# Shaping a minibinder against a Nocardia HNH endonuclease

The binder covers an exposed β-strand edge on the NUMOD4 motif-containing HNH endonuclease from Nocardia, along with a largely hydrophobic patch and an arginine-rich surface nearby.

Target sequence: MVESHEQWRPIAGCEGLYSVSDRGRVRSERRIVMRSNGVPQRINERILRQQTEEKGHKAVHIRVDGVRVVLKVHQLVLEAFVGPRPPGMVACHYDDDKENNQVSNLRWATYSDNMSDQIRNGTHYQLNKTHCPLGHPYNDANTLVYTRPGGRPDRRCRTCLRARAKKYRASKRAA

Starting binder, 71 residues: MTATERLQARARRIGSPITVEPDPDPDPVDDDDPDDVVEVVLQLGPLRPGYTIASLIAFARQVAREVRRAR

In silico complex, binder last:
């Protein structure tokens, strides 16, 4: 069975040079350019290699008049297939898999909406910790749950709190 | 002052969200003209309204013109 065709759209400002697909690929277009020494050069169509940035986002490097430009793939896909970034929004992955840059997995979202998706998907690493910094488990018996100012949930390890309170009381008796 | 440092100062002066850095790997990419590489890297920082991928590309062309003029 034939799957739906991959759709390609030019990167704005790079028409005829580079395109992005709805599956998150970036392509250098077939073209003839004039080198600085006056010799024509054929550029073959090719899929660009993608780099993984420090936070896990995929990027491509292109050349524009000799200048290296770093473009984040999920932003390219969204601008080409959905539209320019709305004010106050960032490019986000529905499933938090930063390697999955197909358009159906991407959206423009507020920073707050992206944080809520991370919580819903179980990828918010502050809330996904199974143990406190000293290795005590966050189970029902050991977890004190509370809401911080602004409505953000948080938790404390009861074992650590008891130990800190005991140490504090011991230090006051010795004084 | 290097051309990169002048471009960085210019971007800050006009409040541009574009980051200008020296190119840490100046070797050409596959499609390059190796005799016409400009040794800066551009990327978007936090976007302000009205700044797009097309704005970054246009700025890249301006950077190329300015660096070559200074040579």
């Amino acid at each position: 069975m034939v799957e739906s065709h991959e759709q390609w759209r030019p990167i704005a400002g790079c028409e005829g040079l580079y395109s992005v697909s709805d599956r998150g690929r970036v392509r250098s277009e077939r073209r003839i350019v004039m080198r600085s020494n006056g010799v024509p050069q054929r550029i073959n169509e090719r899929i660009l290699r993608q780099q993984t940035e420090e936070k896990g986002h995929k990027a491509v490097h292109i050349r524009v008049d000799g200048v290296r430009v770093v473009l984040k793939v999920h932003q390219l896909v969204l601008e080409a297939f959905v539209g320019p970034r709305p004010p106050g929004m960032v490019a986000c992955h529905y499933d938090d898999d930063k390697e999955n840059n197909q358009v159906s997995n991407l959206r423009w979202a507020t920073y707050s909406d992206n944080m809520s998706d991370q919580i819903r998907n179980g990828t918010h690493y502050q809330l996904n910790k199974t143990h406190c910094p000293l290795g005590h488990p966050y189970n029902d018996a050991n977890t004190l749950v509370y809401t911080r100012p602004g409505g953000r949930p948080d938790r404390r390890c009861r074992t650590c709190l008891r130990a800190r309170a005991k140490k504090y009381r011991a230090s006051k008796r010795a004084a | 002052m290097t051309a990169t440092e002048r471009l960085q100062a210019r971007a800050r002066r006009i409040g541009s969200p574009i980051t200008v850095e020296p190119d840490p790997d100046p070797d050409p990419v596959d499609d390059d003209d190796p005799d016409d590489v400009v040794e800066v890297v551009l990327q978007l920082g936090p976007l302000r309204p009205g700044y797009t991928i097309a704005s970054l590309i246009a700025f890249a062309r301006q950077v190329a013109r300015e660096v070559r003029r200074a040579r």

The binder's second strand pairs with the target backbone at R68 and V70, its second helix lies over target V64, V67 and L71, and an acidic loop reaches target R35, R46 and R63. All structures and binding effects here are computed, not measured, and may be mistaken.

Each trial alters the baseline, the best design so far.

## Trial 1: I53P, A60N and R68Y

All three substitutions fall in the binder's second helix. I53 rests on target L71, L76 and E79, A60 meets target V64 and V67, and binder R68 hydrogen-bonds to the backbone of target D65.

Predicted affinity is far lower, and no reliable pose emerges. Proline may distort the helix, and asparagine may sit badly against the valines, but their effects cannot be separated from each other or from R68Y.

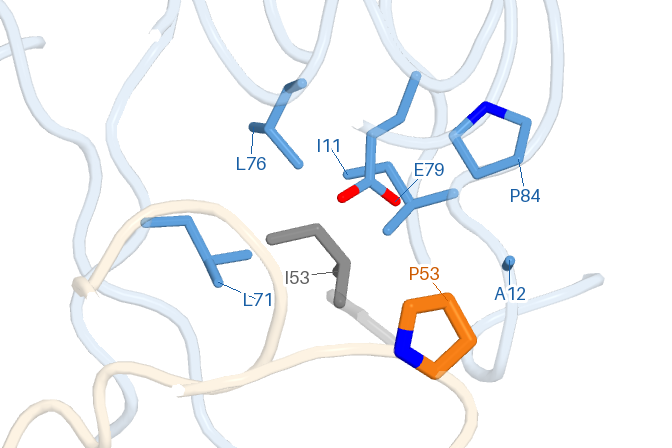
I53P, overlaid on the earlier pose near target L71, L76 and E79, with the old side chain gray, the new one orange and target residues blue. Here and below, any dashes link polar atoms that lie close in one sampled model; only those that persist from model to model count as bonds in the text.

## Trial 2: R48M

Binder R48, in a loop, only grazes target R85. With methionine here, predicted affinity is essentially unchanged, and the baseline stands. M48 hydrogen-bonds to R85 through its backbone while binder L47 loses its packing there, possibly an even trade.

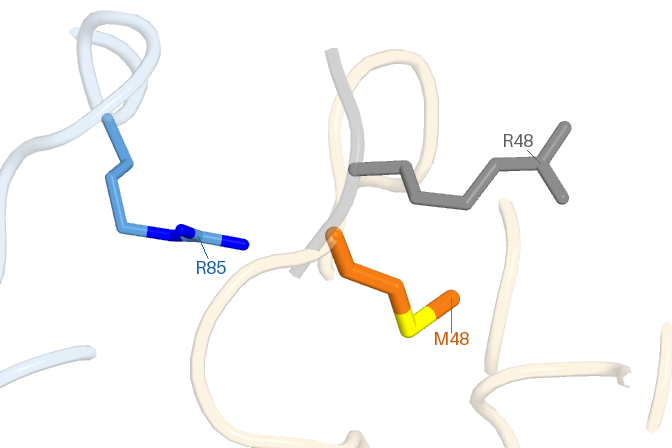
R48M beside target R85.

## Trial 3: D27I, V38I and L56K

In the binder's loop, D27 brushes target R63 and R68, while V38 lies against target G66 and V67, sharing a backbone hydrogen bond with G66. Helix residue L56 touches target V69.

The variant is a comparable predicted binder and is not kept. I27 stays peripheral, I38 repeats valine's contacts, and K56 touches target V69 and L71 while bonding to the V70 backbone. Lysine's long hydrocarbon stem may stand in for leucine.

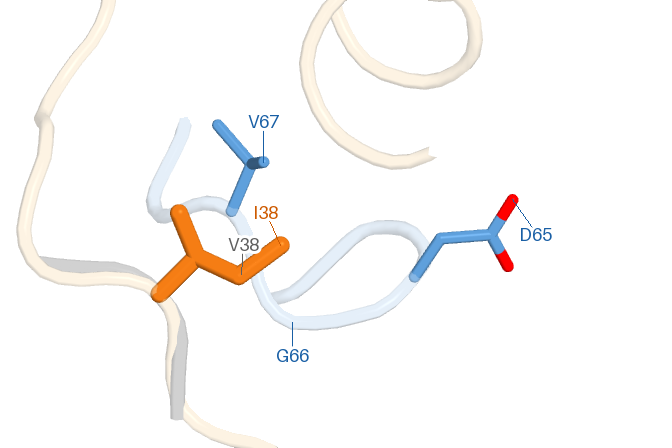
V38I with target D65, G66 and V67.

## Trial 4: V38I

Now only the binder valine against target G66 and V67 changes. Expected affinity holds level, so the baseline stays. Isoleucine preserves the same contacts, and its extra carbon apparently adds little where the hydrogen bond belongs to the backbone.

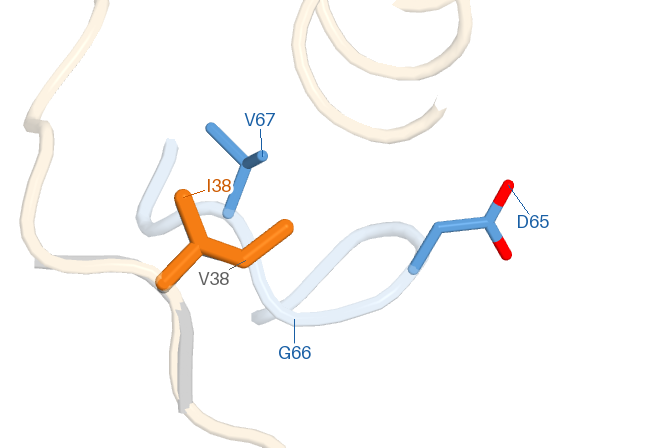
V38I near target G66 and V67.

## Trial 5: I53L

Binder I53 sits against target L71, L76 and E79, with a backbone hydrogen bond to E79. Its isomer leucine leaves predicted affinity about the same and is not adopted.

L53 covers the same residues, although the hydrogen bond and some packing elsewhere disappear. The patch seems to accept either aliphatic shape.

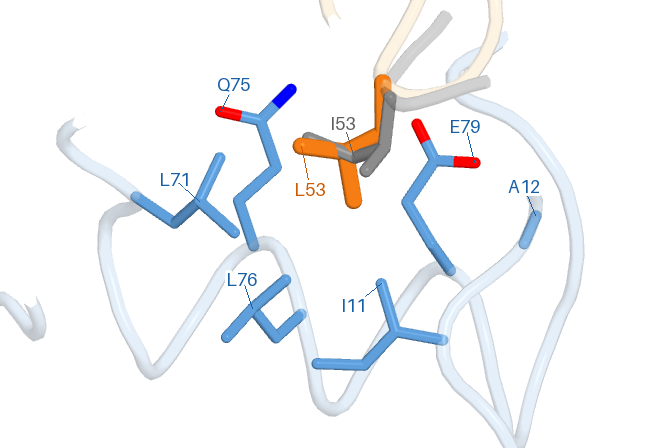
I53L among target A12, L71, L76 and E79.

## Trial 6: V37P, L42I and L44Q

These substitutions lie in and around the binder's second strand. V37 skims target R63 and G66, L42 touches target V67 and pairs with the R68 and V70 backbones, and L44 has no stable partner.

The combination is expected to enhance affinity and becomes the baseline. Q44 extends the backbone pairing at target V70, lies against L71 and K72, and hydrogen-bonds to Q75 and the K72 backbone. I42 adds contact with target V69, P37 remains marginal, and binder D32 picks up target Y18 and R31.

Glutamine's amide can form bonds that leucine cannot, and β-branched isoleucine suits a strand. Both are plausible contributors, but no substitution is tested alone.

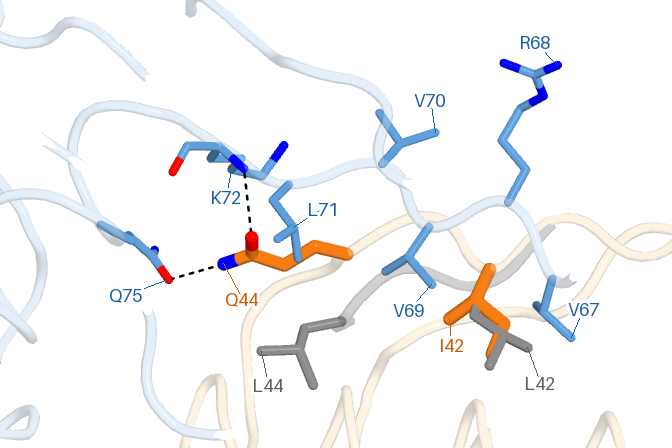
L42I and L44Q along target V67 through K72, with Q75.

## Trial 7: D32P

Binder loop residue D32 now has a hydrogen bond to target Y18, a salt bridge to R31 and contact with I43. Proline makes a poorer predicted binder and is dropped.

P32 only brushes the target, and other contacts go too, including binder I42 against target V69. Removing the charge or restricting the loop could be responsible.

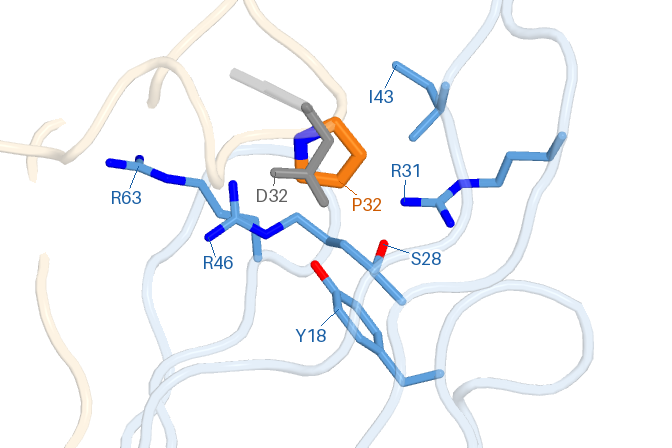
D32P with target Y18, R31 and I43.

## Trial 8: V63I

V63, in the binder's second helix, makes only glancing contact with target V67 in this baseline. Predicted affinity is lower with isoleucine, so valine stays.

I63 touches V67 just as lightly. Elsewhere some packing is gained, while binder D32 and Q43 lose hydrogen bonds to target Y18 and E53, respectively. The local contacts do not explain the result.

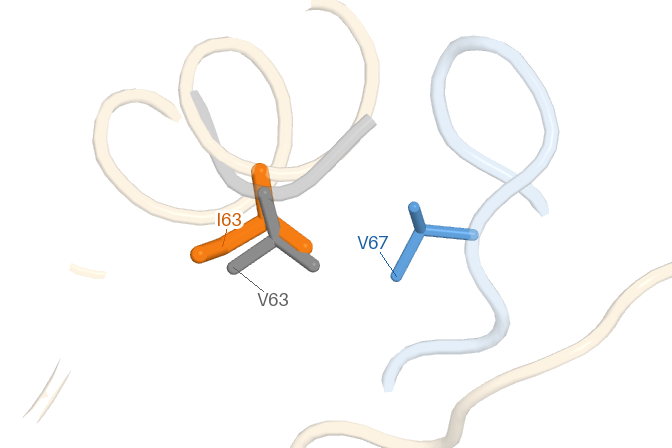
V63I beside target V67.

## Trial 9: L47Y

Binder loop residue L47 hydrogen-bonds through its backbone to target R85. The substitution is expected to reduce affinity and is set aside.

Y47 nevertheless reaches target Q75, R85 and V90, bonding to Q75 and the A91 backbone. Meanwhile the acidic loop changes partners and binder I42 leaves target V69. Accommodating the ring may cost more than its contacts repay.

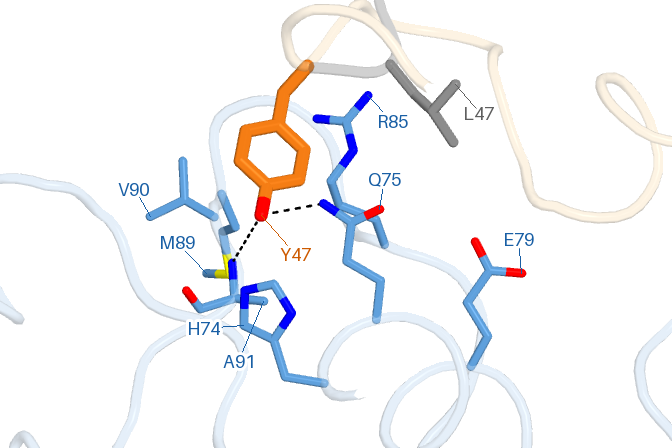
L47Y among target Q75, R85, V90 and A91.

## Trial 10: P28A

P28 lies in the binder's acidic loop, without lasting target contact. Alanine gives a better predicted binder, which becomes the baseline.

A28 itself scarcely meets the target, but its neighbors shift. Binder D27 and D30 gain hydrogen bonds with target R49, and V29 trades a backbone bond to target R46 for packing against target R68. Removing the proline ring probably lets the loop fit this basic surface more closely.

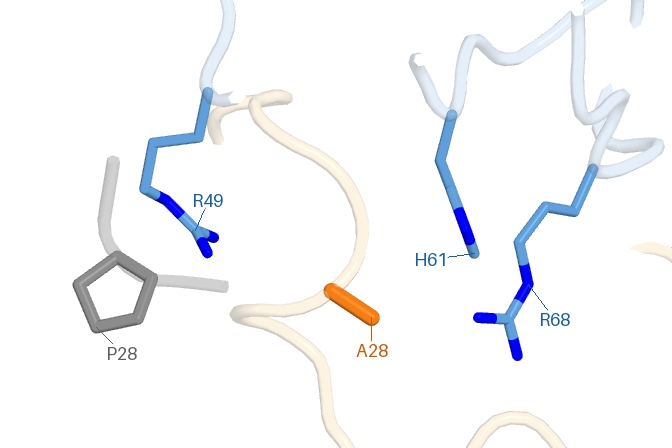
P28A near target R49, H61 and R68, with the old binder overlaid on the new pose.

## Trial 11: T19V, D25N and V29F

Binder T19, in the first strand, and D25, in the loop, lack steady contacts, whereas V29 nestles against target H61, R63 and R68. Together the substitutions lower predicted affinity, and none is kept.

V19 stays out of contact and N25 only grazes the target. F29 adds target I62, but binder D30 loses its salt bridge and hydrogen bond to target R49, turning toward Q41 and I43. The bulky ring may displace the loop, though the lost charge could also matter.

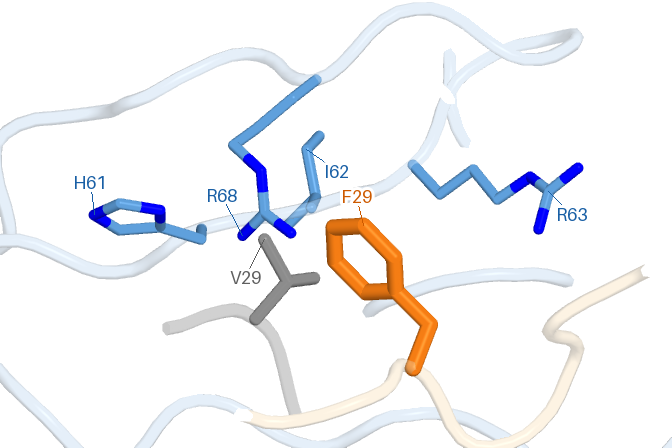
V29F near target H61, I62, R63 and R68, with the old binder overlaid on the new pose.

## Trial 12: V29F

This trial isolates the replacement of the binder valine lying against target H61, R63 and R68. Predicted affinity falls, and the baseline holds.

F29 meets target I62, R63 and R68, and binder D30 again loses target R49. Phenylalanine alone is therefore unfavorable, probably because the loop must move to make room.

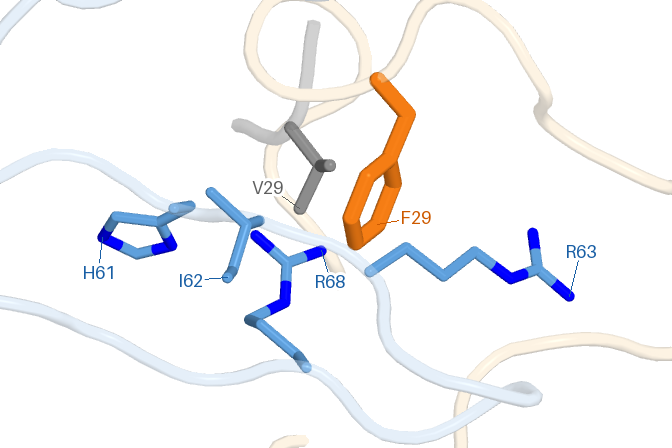
V29F with target H61, I62, R63 and R68.

## Trial 13: T19V, V29F and Q43R

Binder T19 has no regular partner, and V29 touches target H61, R63 and R68. Q43, on the pairing strand, hydrogen-bonds to target E53 and rests on V70. The result is a poorer predicted binder, which is discarded.

V19 remains unengaged, F29 touches target H61 and R68, and R43 keeps only target V70. The loop gains other salt bridges but lets go of target R49, as it does with V29F alone.

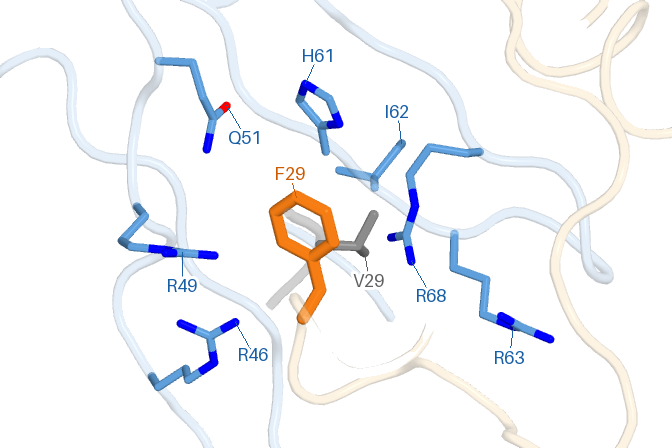
V29F amid target R49, H61, R63 and R68.

## Trial 14: D32P

In the present baseline, binder D32 only skims target I43 and R46. Proline is expected to reduce affinity here too, so aspartate remains.

P32 settles against target I43, and the contacts offer no clear explanation. Since proline is disfavored in both loop arrangements, backbone freedom or overall charge may matter more than a particular bond.

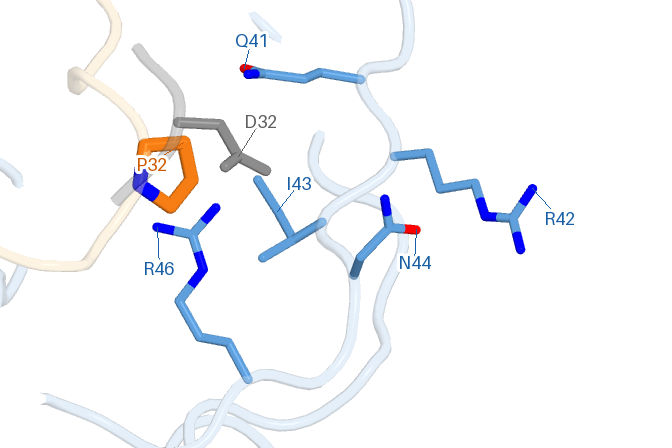
D32P near target Q41, I43 and R46.

## Trial 15: Q43R

Binder Q43, which bonds to target E53 and touches V70, now changes by itself. Predicted affinity is lower, and arginine is not carried forward.

R43 retains V70 and forms a salt bridge with E53, yet binder D27 and D30 lose their hold on target R49. Added positive charge near so basic a surface may unsettle the loop.

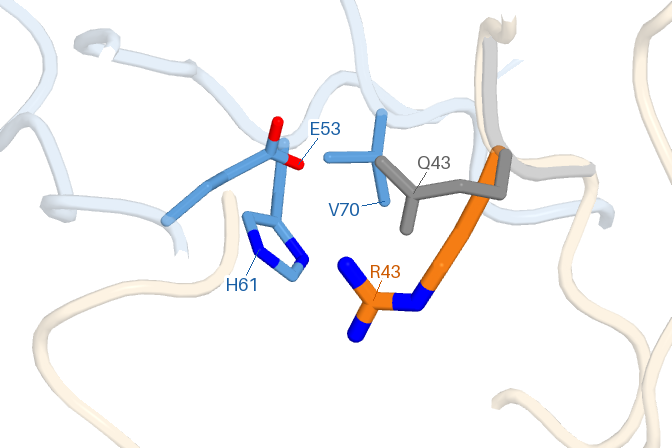
Q43R with target E53, H61 and V70.

## The resulting design

The best design comes from trial 10 and carries P28A, V37P, L42I and L44Q. It is a far better predicted binder than the start, with a confidently modelled interface.

Final sequence: MTATERLQARARRIGSPITVEPDPDPDAVDDDDPDDPVEVVIQQGPLRPGYTIASLIAFARQVAREVRRAR

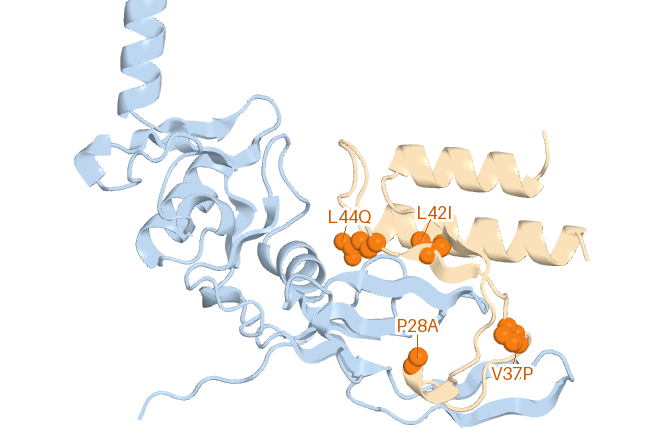
The final complex, with the target pale blue, the binder pale orange and the substituted side chains as orange spheres.

## What this target wants from a binder

The predictions favor backbone pairing from binder positions 38, 40, 42 and 44 to target G66, R68 and V70. Aliphatic I42 and polar Q44, favored as a group with P37, add side-chain contacts along this edge. On the helix, nonpolar I53, I57 and A60 cover the hydrophobic patch, while R61 pairs with target D65. Leucine serves about equally at 53.

Against the target's arginines, the predictions favor an acidic loop with alanine at 28, compact valine at 29, aspartate at 32, and D27 and D30 engaging target R49. They disfavor proline at binder positions 28 and 32, the larger side chains of V29F, Q43R, L47Y and V63I, and especially the combination of I53P, A60N and R68Y. A new local contact often comes with losses elsewhere, so each substitution is best judged across the whole interface.